Student: How can a small binder grip a helical surface where lysines and arginines are mixed with acidic side chains and tryptophans? The target is a group II intron maturase-specific domain-containing protein, and the design is a 75-residue minibinder.

Target sequence: MNCRPSRSAKRKFKDKLRKLTSRKRPGTFHEIITKINQTTTGWINYYGISNMKSFIKDIQQWLHHRLRQLIWKRWKLVRTKYKMLRKYGINHEDAMKLANTRKGYWRVSLNDIIHRAIPNEKLRKWGLKDLSTLYELRYLKG

Starting binder: DEEEKKKMIDFFKKQYDKAMKKAEKVGSKEAKELAKKAEKMYNDFLKYIKEGDLDKADDVLKKAYEFMMDKIMIQ

Modelled complex:
Amino acid sequence: MNCRPSRSAKRKFKDKLRKLTSRKRPGTFHEIITKINQTTTGWINYYGISNMKSFIKDIQQWLHHRLRQLIWKRWKLVRTKYKMLRKYGINHEDAMKLANTRKGYWRVSLNDIIHRAIPNEKLRKWGLKDLSTLYELRYLKG
Amino acid sequence: DEEEKKKMIDFFKKQYDKAMKKAEKVGSKEAKELAKKAEKMYNDFLKYIKEGDLDKADDVLKKAYEFMMDKIMIQ
Repeated sequence: MNCRPSRSAKRKFKDKLRKLTSRKRPGTFHEIITKINQTTTGWINYYGISNMKSFIKDIQQWLHHRLRQLIWKRWKLVRTKYKMLRKYGINHEDAMKLANTRKGYWRVSLNDIIHRAIPNEKLRKWGLKDLSTLYELRYLKG
Repeated sequence: DEEEKKKMIDFFKKQYDKAMKKAEKVGSKEAKELAKKAEKMYNDFLKYIKEGDLDKADDVLKKAYEFMMDKIMIQ
């Protein structure tokens, strides 16, 4: 029941999350979040008794970056990107600047504007479980 | 553009330092070889930044981040 994840187990976990956050993945954003939560909860419940706080922190950062890329890709049009940035509290000048960029979604996901529009807290409000919280709760019971 | 370059450098350096520290802790022959690969990618990235080729710098950064996460941070 309780076991430390091997390098292979960690790689398989990341690979599954990579597939779930693929830019080509069909389904609503909510459906994607649900499948992510099922995967992360199950994996952390199984392995979370072991000391892996650093790995969990690194995976969460990577996952959040993947999700911002996915969201940016799905907005597609400049008009939609501008509208959503404004909805999420970005001023006109910054929203126009970012929405009109010709840069790829990976490069955009590093931009401070997108982090202000979609902070980690907003991902949680949309239903994404906090991996550090899941891990700490599991580790303490353990 | 200069602010963007700085953010790309800060991101890569943060991930690179984490990966190098992890590889050093592991200390195996495999970890040392992976660290050499990551170092080369980081140097290539810095070269493209200096040349102003942000598209190539971005491509290297993306590939290096996935490499370090997939190969080094799981050690």

Tutor: It has to balance pairing charges with covering nonpolar surface. All structures and binding effects here are computed predictions, not experimental findings.

Student: My claim is that the p.Lys6Glu mutant binds better than the start. Agree or disagree?

Tutor: Disagree; predicted binding is about equal. Neither side chain at this position in the binder's first helix keeps contact with the target. The start remains the working design.

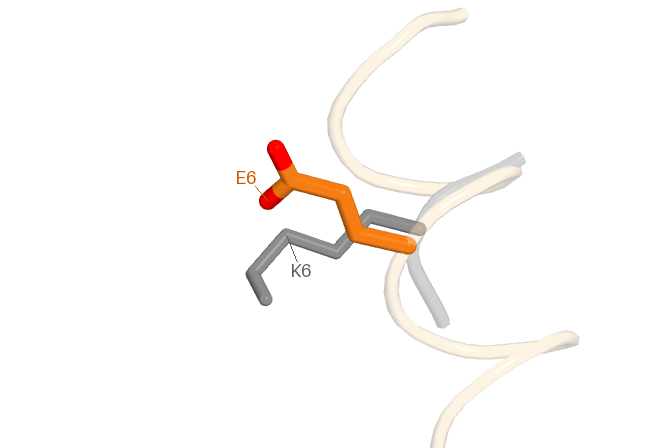
The p.Lys6Glu swap, old side chain gray and new orange, with no target residue (blue in close-ups) near enough to draw. Throughout, dashed lines are the polar contacts of just the one model drawn; only those that persist from model to model count as bonds in the text.

Student: Is p.Glu30Asp + p.Glu66Gln an improvement or a regression?

Tutor: A large predicted regression. Binder Glu30, in helix 2, forms a salt bridge with target Arg7. Binder Glu66, in helix 3, bridges target Lys14 and Arg18 and hydrogen-bonds to Trp62. Neither the shorter aspartate nor the neutral glutamine holds a contact, and binder Met69 slips off target Ile59. Reach and charge may both matter.

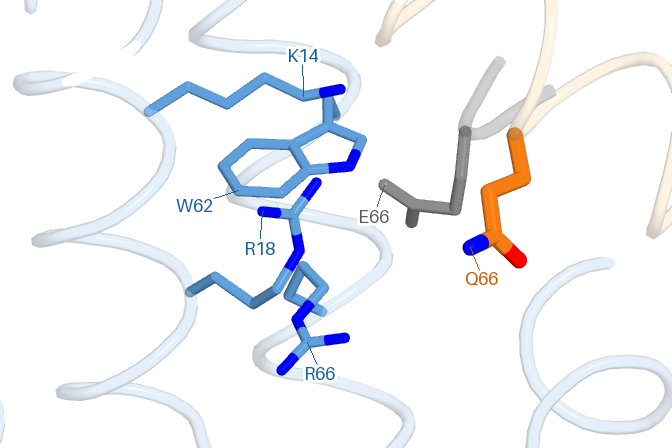
The p.Glu66Gln swap with target Lys14, Arg18 and Trp62.

Student: Does p.Ala38Gly + p.Gln75Leu give the target a stronger partner?

Tutor: No, an equivalent one, as modelled. Binder position 38, in helix 2, has no lasting contact either way. At the binder's tail, leucine trades a hydrogen bond to target Arg7 for packing against it, apparently an even exchange.

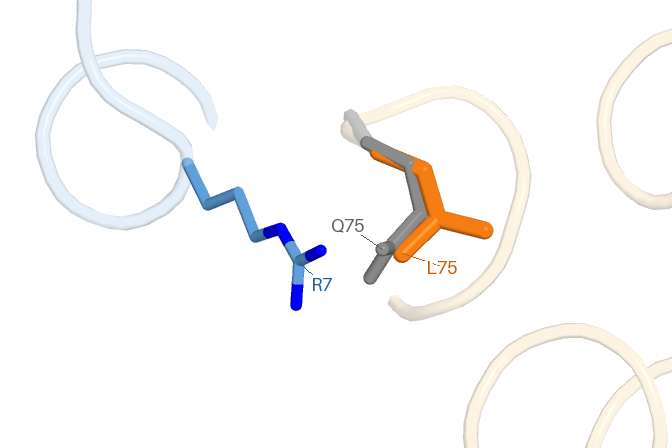
The p.Gln75Leu swap with target Arg7.

Student: I claim p.Asp58His + p.Gln75Tyr beats the working design. Agree?

Tutor: Disagree; it is predicted to bind far worse. Binder Asp58, in helix 3, rests against target Arg107, and binder Gln75 hydrogen-bonds to target Arg7. The mutant cannot be placed reliably, so crowding by either new ring is only a guess.

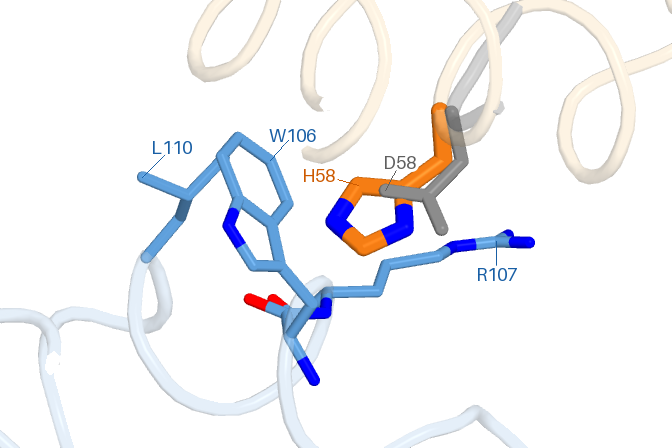
The p.Asp58His swap, overlaid on the earlier pose, with target Trp106, Arg107 and Leu110.

Student: Is p.Glu30Tyr + p.Tyr65Lys a step forward or back?

Tutor: A long step back in predicted binding. The binder gives up an acid paired with target Arg7 and a helix 3 ring lying against target Trp62 and Trp106. No dependable bound arrangement emerges, and either loss could be responsible.

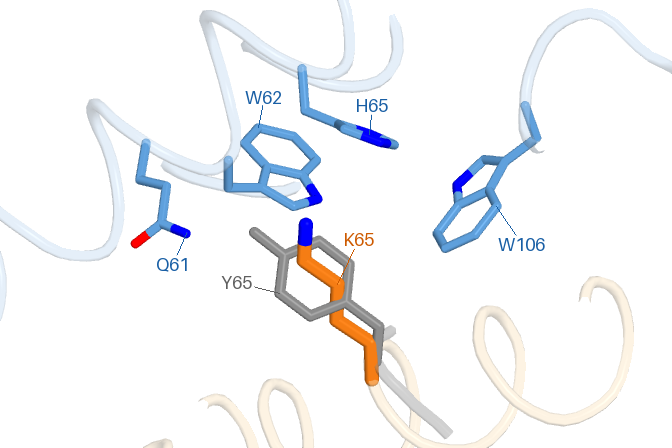
The p.Tyr65Lys swap, overlaid on the earlier pose, with target Trp62 and Trp106.

Student: Would p.Phe11Leu + p.Asp55Trp make a stronger partner?

Tutor: No, a much weaker one is expected. Binder Phe11, in helix 1, covers target Trp106 and Leu110, while binder Asp55, in helix 3, pairs with target Arg107. Leucine offers less surface and tryptophan no charge, but the mutant's placement is uncertain and the effects cannot be separated.

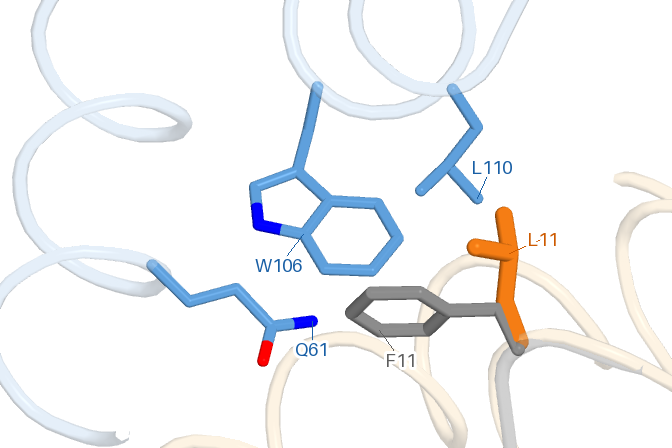
The p.Phe11Leu swap, overlaid on the earlier pose, with target Trp106 and Leu110.

Student: Suppose I say p.Glu66Arg binds better. Do you agree?

Tutor: I disagree; predicted binding is far worse, with no trustworthy pose. A positive side chain replaces the acid that pairs with target Lys14 and Arg18, probably turning attraction into repulsion. This single swap suggests that losing the same charge also hurts the earlier glutamine mutant.

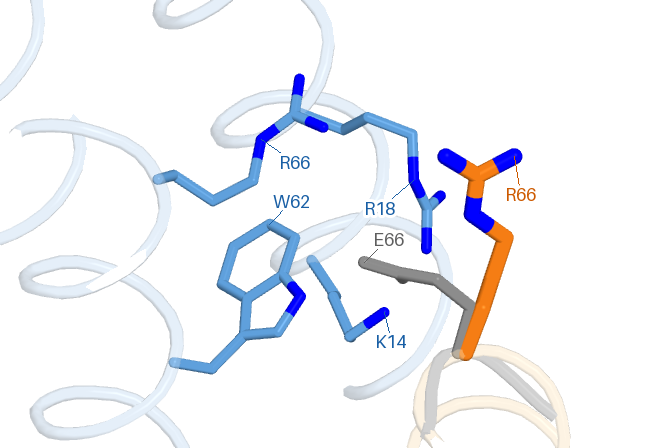
The p.Glu66Arg swap, overlaid on the earlier pose, with target Lys14, Arg18 and Trp62.

Student: Improvement or regression for p.Met69Asp + p.Gln75Glu?

Tutor: A large predicted regression. Binder Met69, in helix 3, nestles among target Lys14, Asp58, Ile59 and Trp62. Burying a short acid there, beside another acid, is probably costly. However, the mutant has no reliable placement, and the tail swap near target Arg7 may contribute.

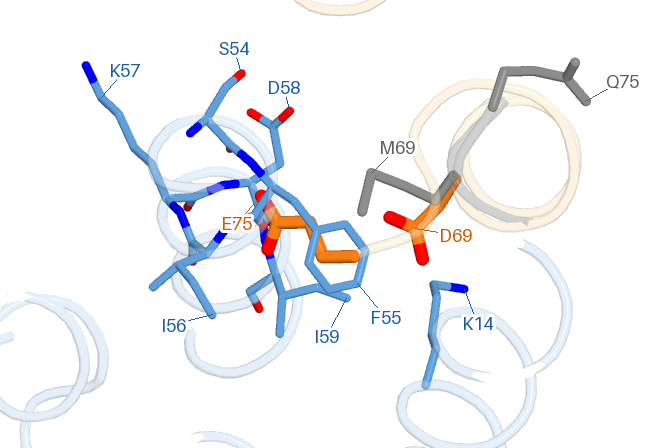
The p.Met69Asp + p.Gln75Glu mutant, overlaid on the earlier pose, with target Lys14, Asp58 and Ile59.

Student: Does the target gain a stronger partner from p.Lys62Val?

Tutor: No, a weaker one, by prediction. Both residues at this helix 3 position touch target Trp106. Binder Leu54 even gains a backbone hydrogen bond to target Arg107, and binder Ile74 reaches target Arg11, so the contacts don't explain the decline. Perhaps lysine's long chain covers the ring better, or branched valine suits the helix less.

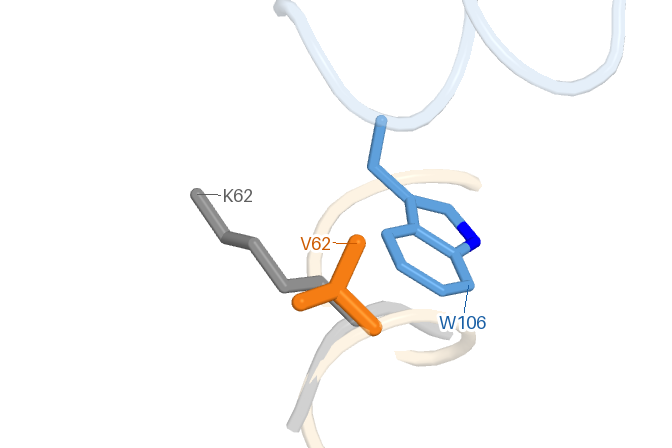
The p.Lys62Val swap with target Trp106.

Student: My claim is that p.Met73Phe is a better binder. Agree or disagree?

Tutor: Agree, it is predicted to bind better. In the binder's closing loop, methionine only grazes target Phe55 and Asp58, whereas phenylalanine settles against that aspartate. The broad, rigid ring plausibly fills the space better. This swap joins the working design.

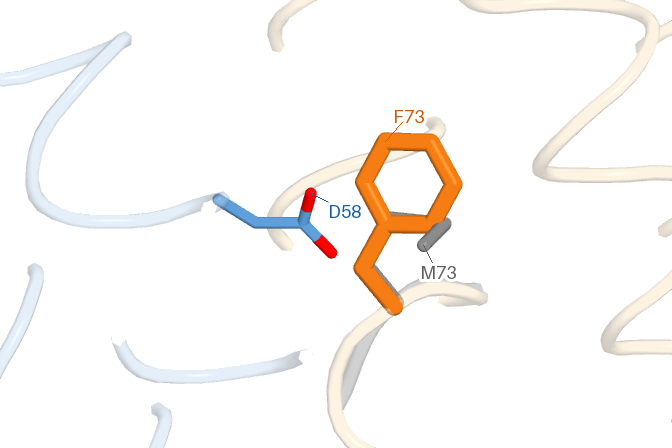
The p.Met73Phe swap with target Asp58.

Student: Does adding p.Ser28Thr improve binding or set it back?

Tutor: Neither; the prediction is on par. Neither residue in this binder loop steadily engages the target, and serine stays.

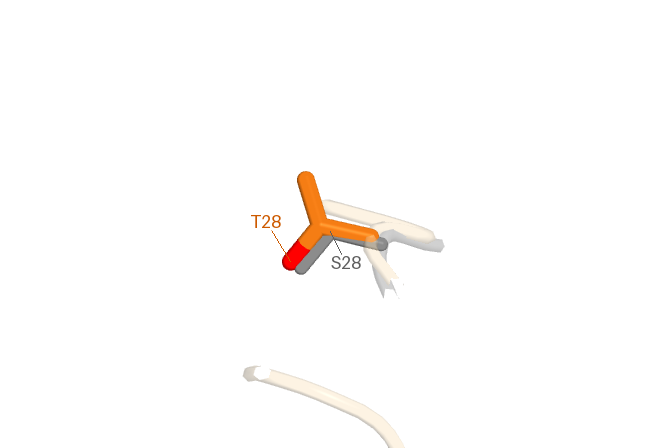
The p.Ser28Thr swap, with no target residue near enough to draw.

Student: Is p.Lys7His + p.Asp70Trp a stronger partner?

Tutor: No, a far weaker one, as computed. In helix 1, binder Lys7 loses its salt bridge to target Asp112, and histidine contacts target Leu110 instead. In helix 3, tryptophan lies against target Arg11, Lys14 and Asp15, but forfeits aspartate's bridges to Lys14 and Arg18. Binder Glu66 also loses target Arg18, and binder Phe73 leaves target Asp58. New packing seems unable to repay the lost charge pairs.

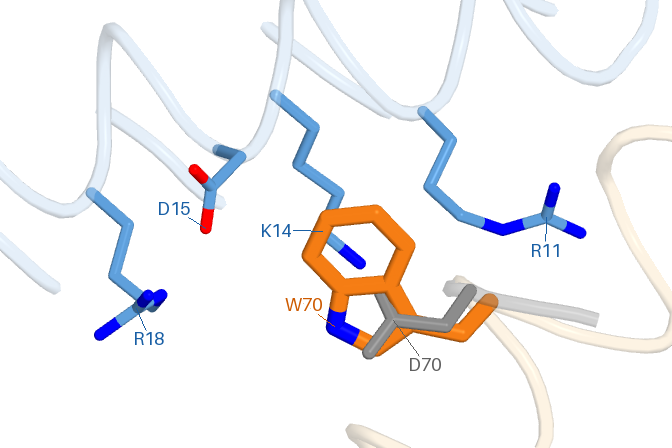
The p.Asp70Trp swap with target Arg11, Lys14, Asp15 and Arg18.

Student: I propose that p.Ile74Lys binds better. Agree?

Tutor: Disagree; it is expected to bind far worse. Binder Ile74, in the closing loop, leans on target Arg7 and Lys10, with a backbone hydrogen bond to the latter. Their long carbon chains can accommodate a nonpolar neighbour, while their charges probably repel lysine. The mutant has no credible pose to confirm this.

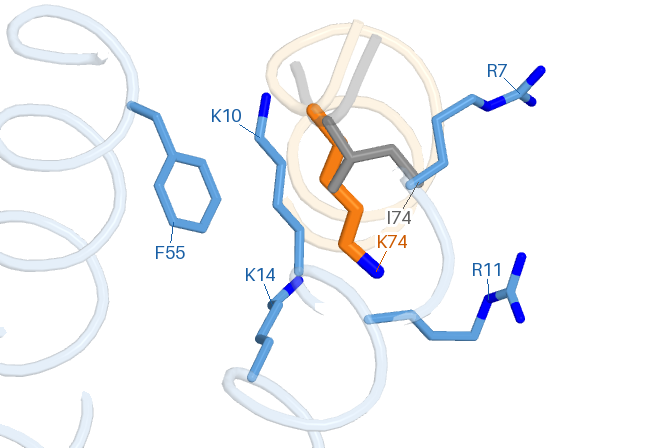
The p.Ile74Lys swap with target Arg7, Lys10 and Arg11.

Student: Is p.Lys14Asn + p.Asp58Ser, both on the binder, an improvement or a regression?

Tutor: A predicted improvement. Position 14, in helix 1, has no steady contact before or after, and serine at 58 rests against target Arg107 as aspartate does. The contacts don't explain the gain, and neither swap can take sole credit. Both enter the working design.

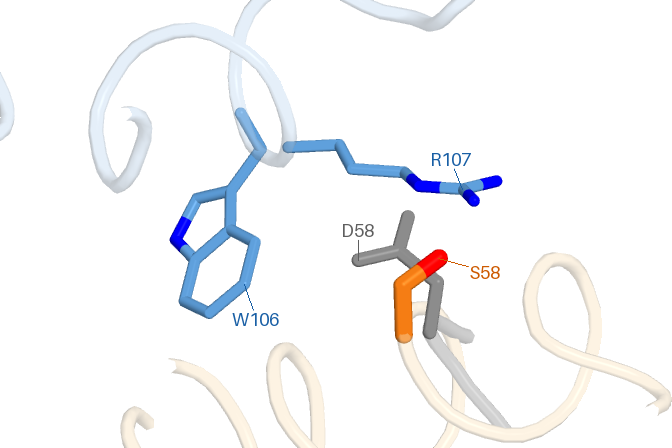
The p.Asp58Ser swap with target Trp106 and Arg107.

Student: Does p.Lys7Arg + p.Gln75Asp make that design a stronger partner?

Tutor: No, an equivalent one in the prediction. Arginine keeps the bridge to target Asp112 and adds a hydrogen bond to the backbone of target Leu110. Aspartate bridges target Arg7 and makes a backbone hydrogen bond to target Lys10, but binder Glu30 loses its own bridge to Arg7. Gains and losses may cancel, and neither swap is kept.

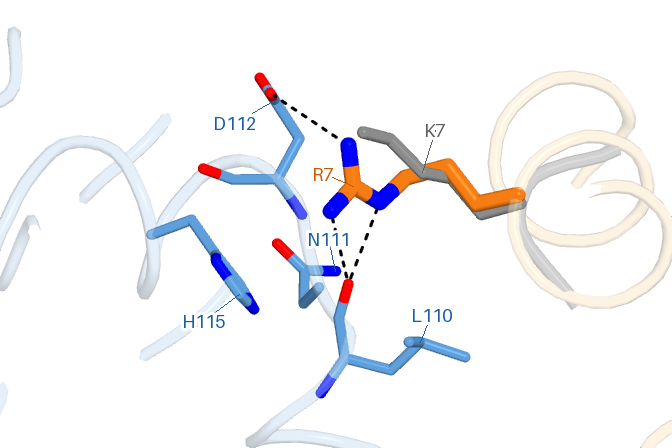
The p.Lys7Arg swap with target Leu110 and Asp112.

Student: I claim p.Gln75Leu alone beats the working design. Agree or disagree?

Tutor: Disagree; modelled binding is about equal. Packing again replaces the hydrogen bond to target Arg7, suggesting that this bond is dispensable. Glutamine stays.

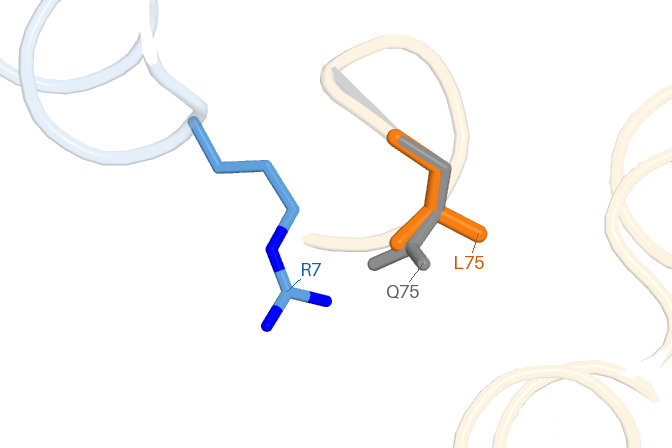
The p.Gln75Leu swap beside target Arg7.

Student: Is p.Tyr65Gln a gain or a loss for binding?

Tutor: A large predicted loss. In the working design, binder Tyr65 lies against target Trp62 and hydrogen-bonds to its backbone. Glutamine instead hydrogen-bonds to target Trp106, apparently a poor substitute for the ring's contacts.

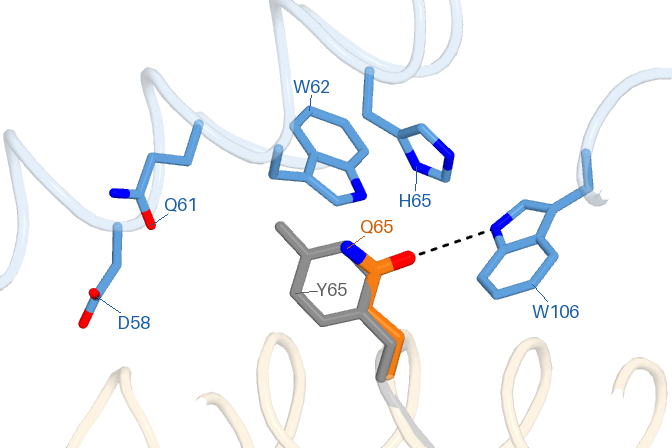
The p.Tyr65Gln swap with target Trp62 and Trp106.

Student: Would p.Tyr65Leu give the target a stronger partner?

Tutor: No, a far weaker one is predicted. Leucine touches target Trp106 rather than Trp62. Binder Asp70 also loses the packing and salt bridge it now has with target Arg11, and binder Phe73 leaves target Asp58. Being nonpolar seems insufficient here; tyrosine's shape, hydroxyl or both probably matter.

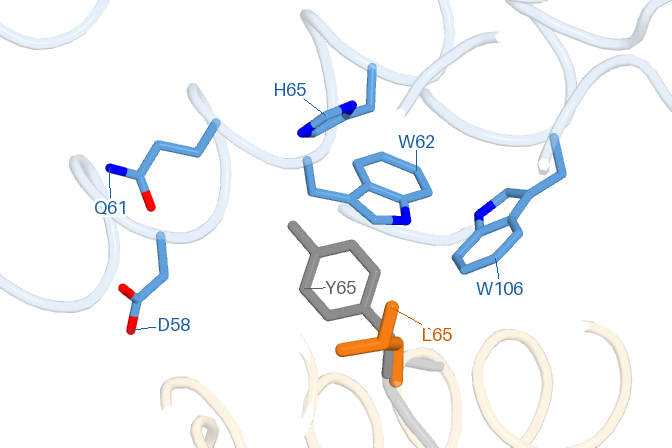
The p.Tyr65Leu swap with target Trp62 and Trp106.

Student: Which design comes out best overall?

Tutor: The one carrying p.Lys14Asn + p.Asp58Ser + p.Met73Phe. It is predicted to bind far better than the start, with a confidently modelled interface.

Final binder: DEEEKKKMIDFFKNQYDKAMKKAEKVGSKEAKELAKKAEKMYNDFLKYIKEGDLDKASDVLKKAYEFMMDKIFIQ

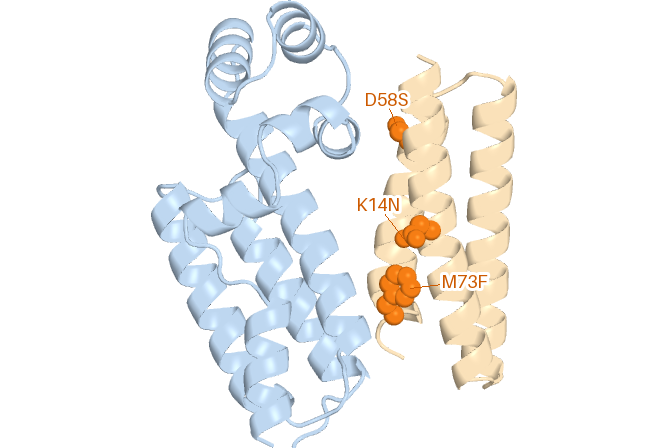
The final complex, target pale blue and binder pale orange, with the side chains from p.Lys14Asn + p.Asp58Ser + p.Met73Phe as orange spheres.

Student: So what does this target want from a binder?

Tutor: The predictions favor acids facing the target's Arg11, Lys14 and Arg18, with close packing around its Trp62 and Trp106. On the binder, single swaps support an acid at 66, tyrosine at 65, lysine over valine at 62, phenylalanine at 73 and nonpolar isoleucine at 74. Paired swaps suggest, less firmly, keeping Asp70, Met69, Phe11 and Asp55, a positive side chain at 7, and small Ser58 together with Asn14.

Binder positions 6, 28 and 38 tolerate the swaps tried, and 75 accepts leucine or, alongside Arg7 on the binder, aspartate. The predictions argue against positive charge at 66 or 74 and against removing the ring at 65, and probably against an acid at 69 or bulky rings at 58 and 70.